# A nanobody against a Txe/YoeB family toxin

Holding a protein face that mixes hydrocarbon with charge is a problem of desolvation: displaced water has to be repaid by close fit or by new polar partners. Here that face belonged to a Txe/YoeB family addiction module toxin from Actinomycetota, and the binder was a nanobody. All structures and binding effects were computed, and none was measured.

Target: MPALTSIFFTHQAIADLEYWGKHNPDRLVKIGQLIDDAMKNPRKGIGLPKPLKYSLEGLWSRRITLEHRLVYSFDKTTLNIIQARHHYEDL

Starting nanobody: QVQLAESGGGLVQPGGSLRLSCSASGGSAVILEDGWYRQAPGKQRELVASIIMFFEGKTNYADSVKGRFTISRDNVEKRVYLEMNNLKPEDTAVYYCNAESFRGEYWGQGTQVTVSS

Modelled complex:
């Protein structure tokens, strides 16, 4: 699968990234690494990527920490960042 | 608001080296792209180098500085550097750091670099 070329951020994702930049810059760095890796291959790589099921079908997650997940979707060219804080069980 | 501050400018002889530094403080901490621009007397401001947060920190350089200048970024400390080697008189300019965030674009006040015998 060719690498993705664009990144889209939802309003929630932007708020989550700004939260981490303000409160824990190391986690912002980790999120950047997860995003870059997902751009290369959204289905495989670091952070234990897995597809989500049921009401969240079409979304994927990668682990930021035990408590926090990067939640995303993708198409042929674009990685869509949905959320970068909290667990997806709260969606 | 993000506030940018440059340092490291000065007078140097041709062939010399300088390291510019830009620090960011305040406001949102998420900087998506950092850049160094320069403006020589009587010329328009031009991009010298840029670095983005994503795509493994992809860089871009003006042709006139490729191989001589290196931009780098410290995301934890929110600092951006421009290593300038083999400086030439035509590199003489005011150098500005620039940052793009989700909330807008920010500029430093500029630091003078003078390359002269």
């Amino acid at each position: 699968m060719p690498a993705l070329t664009s990144i889209f951020f939802t309003h929630q994702a932007i708020a989550d990234l700004e939260y981490w930049g303000k409160h824990n810059p190391d986690r912002l760095v980790k999120i950047g690494q997860l995003i870059d890796d997902a751009m290369k291959n959204p289905r495989k790589g670091i952070g234990l990527p897995k597809p989500l099921k049921y009401s969240l079908e079409g979304l994927w997650s990668r682990r930021i920490t035990l408590e926090h997940r990067l939640v995303y979707s993708f198409d042929k060219t674009t990685l869509n960042i949905i959320q970068a804080r909290h667990h997806y069980e709260d969606l | 608001q993000v506030q940018l501050a440059e340092s490291g400018g000065g007078l140097v002889q041709p062939g010399g080296s300088l390291r510019l530094s830009c620090s960011a403080s305040g406001g949102s901490a998420v900087i998506l792209e950092d850049g160094w621009y320069r403006q020589a007397p009587g010329k328009q401001r031009e991009l010298v180098a840029s670095i983005i947060m994503f795509f493994e920190g992809k860089t871009n350089y003006a042709d006139s500085v490729k191989g001589r200048f290196t931009i780098s970024r410290d995301n934890v400390e929110k600092r951006v550097y421009l290593e300038m080697n083999n400086l030439k008189p035509e590199d003489t300019a005011v150098y500005y750091c620039n940052a793009e965030s989700f909330r807008g674009e920010y500029w430093g006040q500029g630091t003078q670099v003078t390359v002269s015998s």

Numbering runs sequentially along each chain, without an antibody scheme. Every edit was made in the binder and judged against the parent sequence, the best design at that point.

## CDR2 and its neighbours

Step 1 was Ala29→Ser + Phe55→Ser. Ala29 in CDR1 had no stable contact, while Phe55 in CDR2 lay against target Thr5, Ile7 and Met39, its backbone hydrogen-bonded to Asp36. The pair produced much looser predicted binding, and no reliable complex emerged. Serine probably could not replace the ring's nonpolar surface.

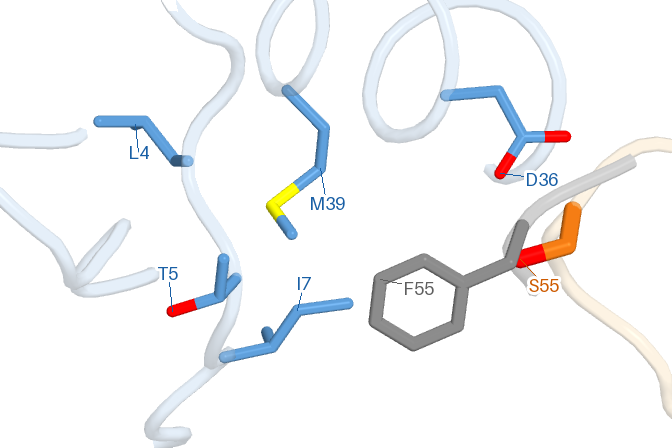
Phe55→Ser beside target Thr5, Ile7, Asp36 and Met39, with the old side chain gray, the new one orange and target residues blue. These views use one predicted model apiece and draw its polar contacts as dashes; the description keeps to bonds found in a majority of the models.

Step 2 made Met53→Phe + Phe55→Trp, at the same Phe55 and at a CDR2 methionine touching target Leu28. The modelled interaction was favoured, and this became the parent sequence. Phe53 reached target Gly32 as well as Leu28. Trp55 kept target Ile7, Met39 and the Asp36 bond but left Thr5, and binder Glu56 stopped resting on target Lys40, though their salt bridge remained. Glycine leaves room on a helix that a flat ring may have filled, but either edit could have supplied the gain.

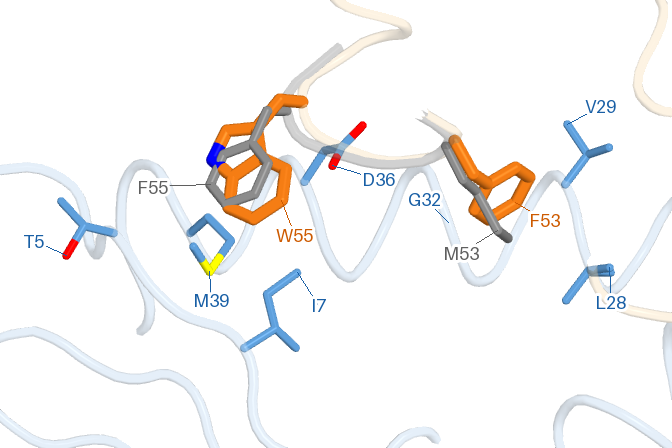
Met53→Phe and Phe55→Trp near target Ile7, Leu28, Gly32 and Met39.

Step 3 tried Ala29→Gly + Phe54→Asn. Ala29 now touched target Gly21 and Lys22, and Phe54 met target Ile7, Phe9 and Ile35. Per the model, affinity probably fell steeply, with the binder's placement uncertain. A polar amide would suit that oily patch poorly, and glycine may have loosened CDR1.

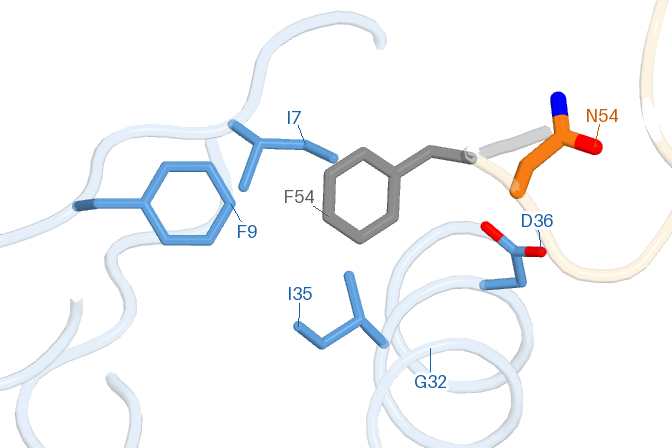
Phe54→Asn laid onto the earlier pose, near target Ile7, Phe9 and Ile35.

## The patch around target Leu17 and Glu18

Step 4 changed CDR3 with Phe102→Ile + Arg103→Asn. Phe102 had covered target Phe9, Ile14 and Leu17, and Arg103 had formed a salt bridge with target Glu18. Set against the parent sequence, predicted binding was far inferior, without a dependable pose. Losing a ring and a complementary charge together left two plausible causes.

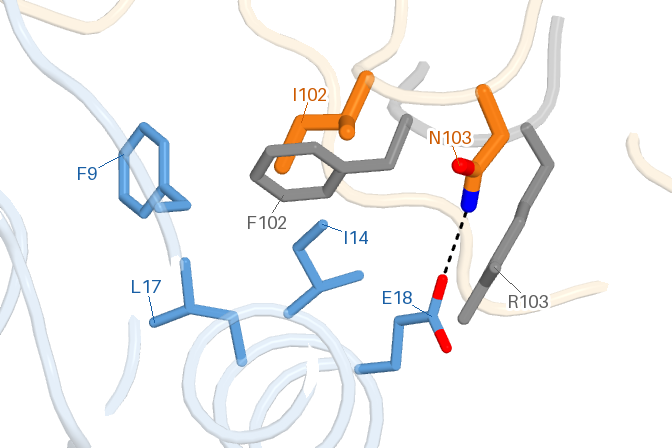
Phe102→Ile and Arg103→Asn near target Phe9, Ile14, Leu17 and Glu18.

Step 5 was Val30→Thr + Glu56→Asp. Val30 sat against target Leu17, Glu18 and Leu28, while Glu56 paired with target Lys40 and bonded to Asp36 through its backbone. Computed binding was much worse, and the complex was unresolved. Threonine may have put a hydroxyl among the leucines, and aspartate may have shortened the reach to the lysine.

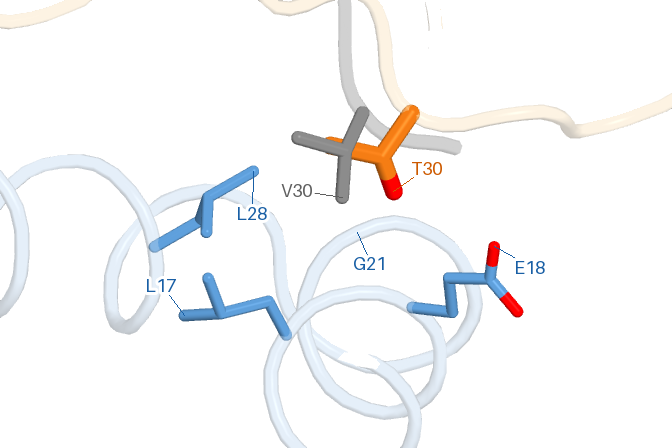
Val30→Thr near target Leu17, Glu18 and Leu28.

Step 6 applied Val30→Phe + Arg103→Lys to that same valine and to the arginine paired with target Glu18. Predicted binding was far looser. Lys103 still formed the salt bridge, but Phe30 held no lasting contact, suggesting that a ring did not fit where valine had.

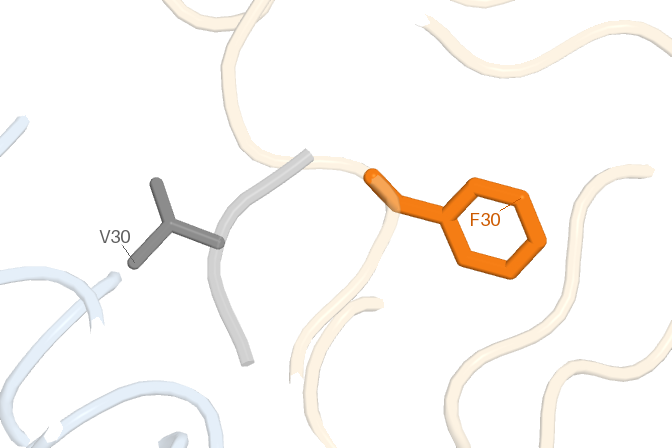
Val30→Phe, with the old binder laid onto the new pose and no target residue drawn.

Step 7 combined Ala29→Pro + Phe102→His, at residues facing target Gly21 and Lys22, and target Phe9, Ile14 and Leu17, respectively. The modelled interaction was strongly disfavoured, with no trustworthy arrangement. Histidine was probably too polar for this patch, although proline could also have distorted CDR1.

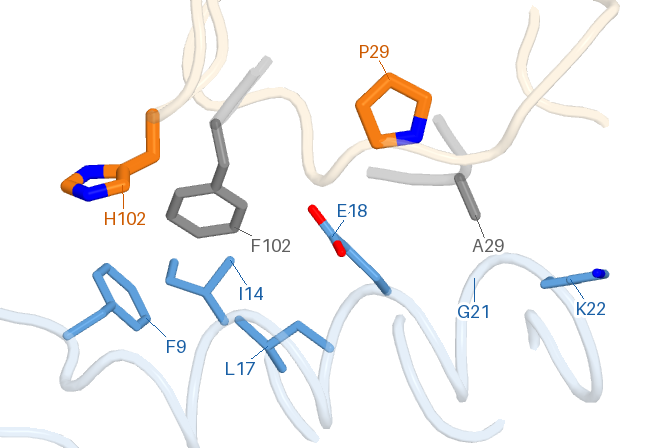
Ala29→Pro and Phe102→His near target Phe9, Leu17, Gly21 and Lys22.

## From the edges of the site to its centre

Step 8 was Trp55→Tyr + Arg103→Lys, replacing the ring on target Ile7 and Met39 and the partner of target Glu18. The model indicated that affinity probably dropped. Tyr55 kept the same partners and binder Glu56 settled against target Asp36, but Lys103 only grazed Glu18. The lost salt bridge may have mattered, though lysine had managed one in step 6, and the smaller ring could share the blame.

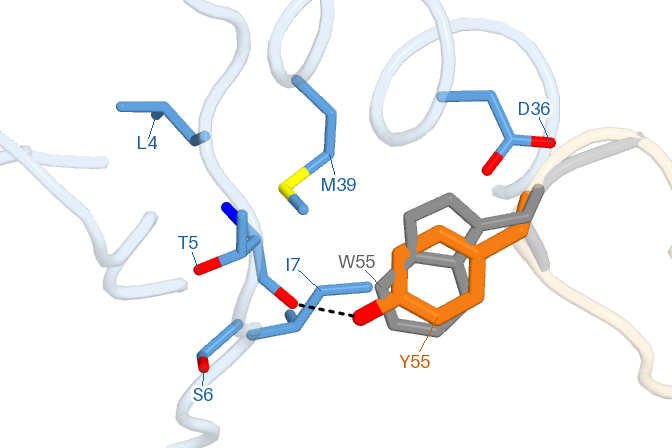
Trp55→Tyr near target Ile7, Asp36 and Met39.

Step 9 made Ser28→Lys + Ile52→Met. Ser28 in CDR1 just brushed target Glu18, and Ile52 in CDR2 had no steady partner. Predicted binding was superior, so both edits entered the parent sequence. Lys28 lay along target Lys22, and binder Glu56 leaned on target Asp36. Met52 stayed out of contact, so any contribution from it was presumably indirect. The contacts did not clearly explain the gain.

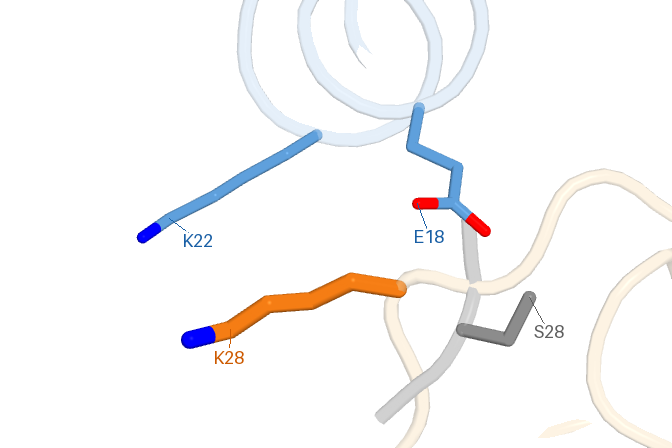
Ser28→Lys near target Glu18 and Lys22.

Step 10 tried Phe53→Ile + Phe54→Gly. Phe53 covered target Leu28 and Gly32, and Phe54 covered target Ile7, Phe9, Gly32 and Ile35. Computed binding was much worse. The nanobody took a different pose, with Ile53 on target Ile82 and Gly54 skimming target Gln12, Gln83 and Leu91. Removing both rings apparently removed its anchor.

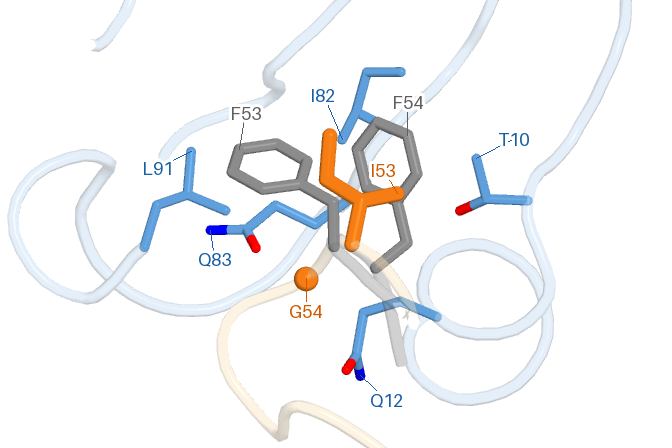
Phe53→Ile and Phe54→Gly near target Gln12, Ile82, Gln83 and Leu91, with the old binder laid onto the new pose.

Step 11 was Lys28→Glu + Glu56→His, changing the contact with target Lys22 and the residue engaging target Asp36 and Lys40. Predicted binding was roughly equivalent, and the parent sequence stood. His56 kept the Asp36 contacts without the salt bridge. Glu28 came near the like charge of target Glu18, while binder framework Lys78 gained a hydrogen bond to the backbone of target Gly21. The salt bridge seemed dispensable, unless gains elsewhere masked its loss.

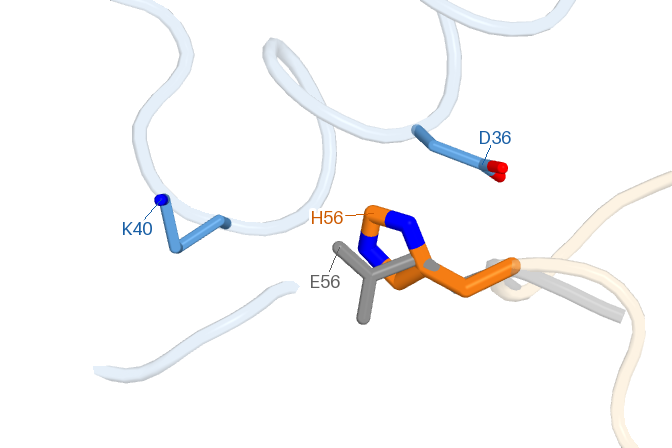
Glu56→His near target Asp36 and Lys40.

## The nonpolar surface around target Phe9 and Gly32

Step 12 put Phe53→Leu + Phe54→Tyr into the two rings spanning target Leu28, Gly32, Ile7, Phe9 and Ile35. The modelled interaction was heavily disfavoured, and no convincing complex formed. Tyrosine's hydroxyl may have lacked room or a partner, and leucine may have covered the helix less well.

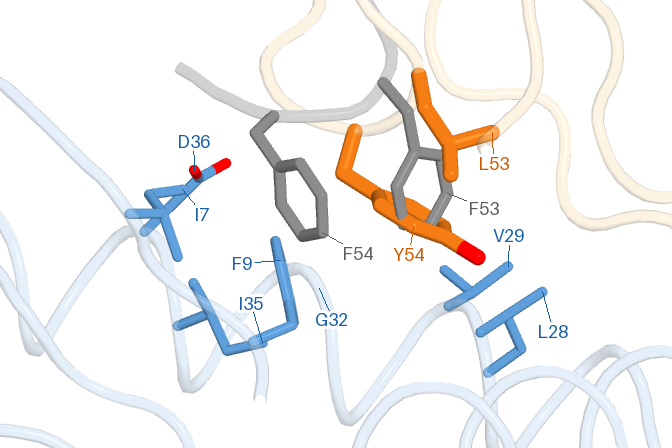
Phe53→Leu and Phe54→Tyr laid onto the earlier pose, near target Phe9, Leu28, Gly32 and Ile35.

Step 13 was Lys28→Gln + Phe53→Lys, at the contacts with target Lys22 and with target Leu28 and Gly32. According to the model, affinity probably fell sharply, leaving the pose in doubt. Since position 28 had accepted serine and glutamate, a charge against the nonpolar helix face was the likelier cause.

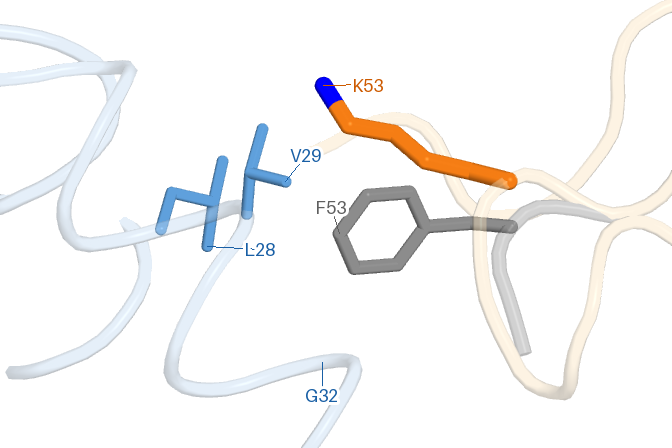
Phe53→Lys laid onto the earlier pose, near target Leu28, Val29 and Gly32.

Step 14 made Phe54→Met + Phe102→Tyr, altering both rings that touched target Phe9. Predicted binding was far inferior, with no secure placement. Methionine kept the hydrophobicity and tyrosine kept a ring, which suggested that at least one position needed a closer match to phenylalanine.

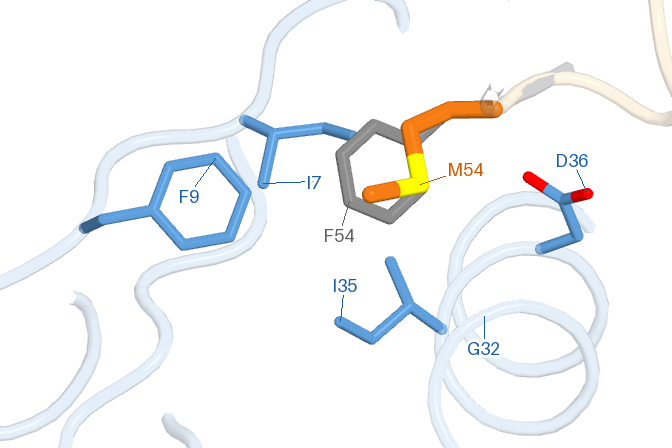
Phe54→Met laid onto the earlier pose, near target Ile7, Phe9 and Ile35.

Step 15 returned to the rings flanking target Gly32 with Phe53→Gln + Phe54→Tyr. Computed binding was much worse, and the model found no credible pose. Both edits added polar groups that would probably be costly to bury here.

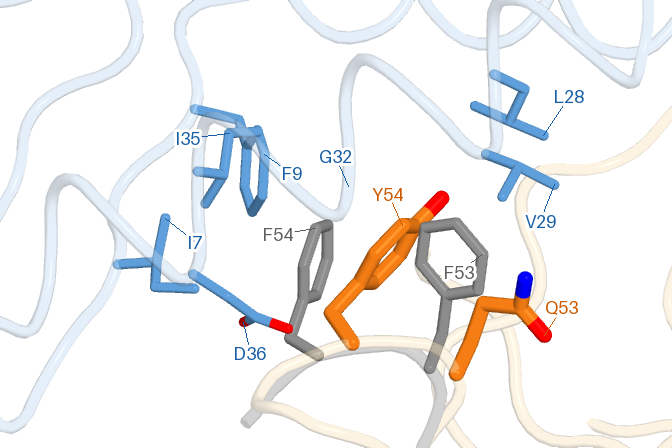
Phe53→Gln and Phe54→Tyr laid onto the earlier pose, near target Phe9, Leu28, Gly32 and Ile35.

Step 16 was Phe54→His + Phe102→Leu, at the rings on target Ile7 and Ile35 and on target Ile14 and Leu17, both also meeting Phe9. Predicted binding was far looser, and the complex was ill defined. Added polarity at one position and a lost flat face at the other could each have been responsible.

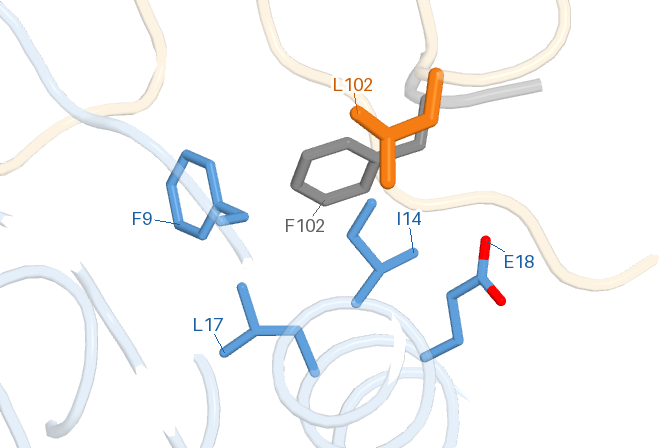
Phe102→Leu laid onto the earlier pose, near target Phe9, Ile14 and Leu17.

## The rim at target Asp36 and Lys40

Step 17 tried Lys28→Leu + Glu56→Phe. Lys28 had touched target Lys22, and Glu56 had contacted target Asp36 and paired with Lys40. The modelled interaction was favoured, and the variant became the parent sequence. Phe56 kept the backbone bond and rested on both target residues. Binder Leu28 had no stable contact, but binder Ala29 reached target Glu18 and binder Lys78 bonded to the target Gly21 backbone. Covering the rim's side-chain carbons may have been worth more than an exposed salt bridge, though CDR1 changed too.

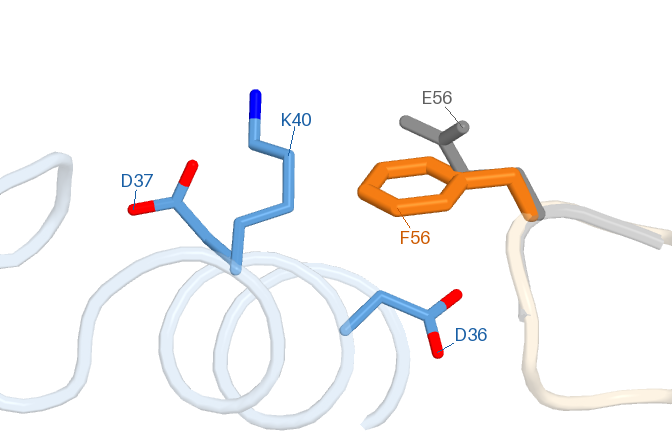
Glu56→Phe near target Asp36, Asp37 and Lys40.

Step 18 was Ala29→Glu + Trp55→Arg. Ala29 touched target Glu18 and Gly21, and Trp55 covered target Ile7 and Met39. Per the model, the pair probably lowered affinity. Arg55 kept the Asp36 bond and added one to the target Thr5 backbone, but gave up Ile7 and Met39. Glu29 added target Lys22 while staying beside the acidic Glu18. The new contacts apparently did not repay the lost nonpolar cover or the meeting of like charges.

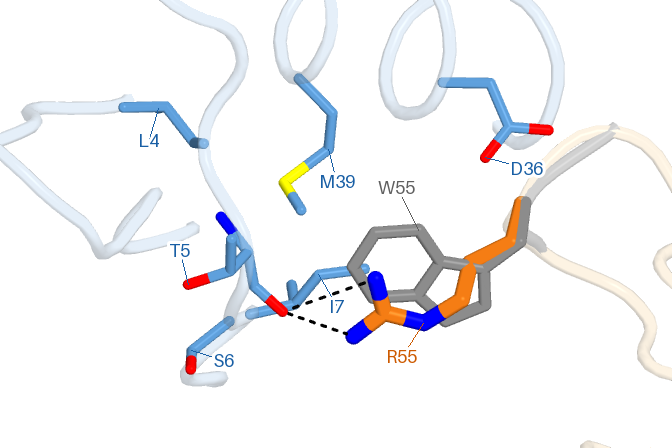
Trp55→Arg near target Thr5, Ile7, Asp36 and Met39.

Step 19 made Met52→Gly + Phe56→Ser, at a residue with no steady contact and at the ring on target Asp36 and Lys40. Predicted binding was far inferior. Ser56 retained only the backbone bond, and Gly52 found no partner. Binder Phe54 left target Gly32, while binder Asn75 met target Val29. The rim lost its cover, and glycine may have unsettled CDR2.

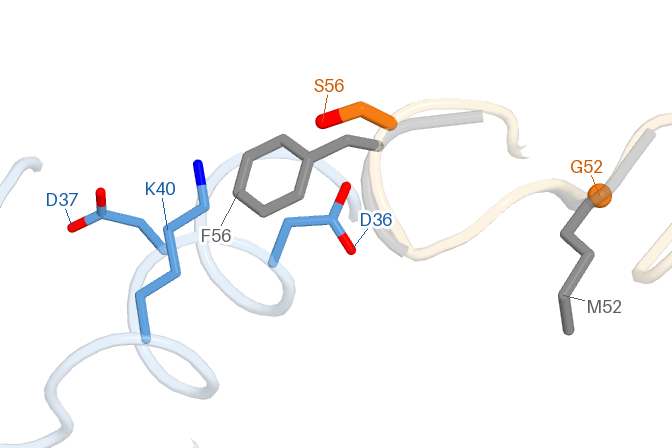
Met52→Gly and Phe56→Ser near target Asp36, Asp37 and Lys40.

## What this surface asked of a binder

The best design came from step 17 and carried Ser28→Leu + Ile52→Met + Met53→Phe + Phe55→Trp + Glu56→Phe. Its modelled interface was confident, and its predicted binding far exceeded that of the starting nanobody.

Final nanobody: QVQLAESGGGLVQPGGSLRLSCSASGGLAVILEDGWYRQAPGKQRELVASIMFFWFGKTNYADSVKGRFTISRDNVEKRVYLEMNNLKPEDTAVYYCNAESFRGEYWGQGTQVTVSS

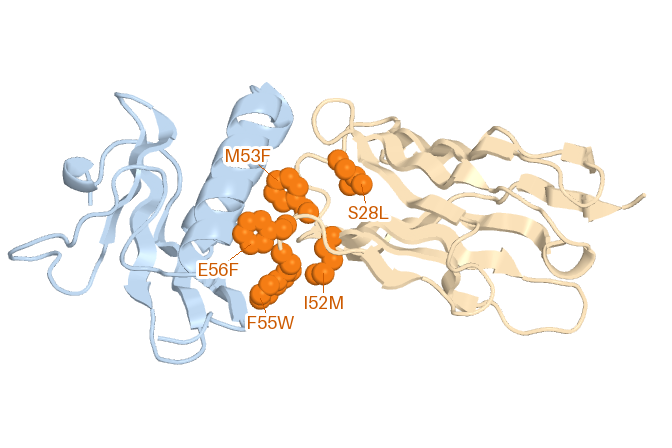
The final complex, with the target pale blue, the binder pale orange and side chains that differ from the start as orange spheres.

Because edits came in pairs, each position's preference remained an inference. The predictions favoured an aromatic run in CDR2: Phe53 over target Leu28 and Gly32, Phe54 on target Ile7, Phe9 and Ile35, Trp55 on target Ile7 and Met39, and Phe56 across target Asp36 and Lys40. The backbones of binder residues 55 and 56 held target Asp36.

Alongside these, the predictions favoured Phe102 on target Phe9, Ile14 and Leu17, a compact nonpolar Val30 between target Leu17 and Leu28, a small Ala29 by target Gly21, and Arg103 paired with target Glu18. Binder position 28 accepted varied chemistry.

They argued against small or polar replacements for the rings, against bulk or a hydroxyl at binder position 30, and above all against disturbing Phe54 or Phe102, since every variant that changed either was predicted to bind far worse.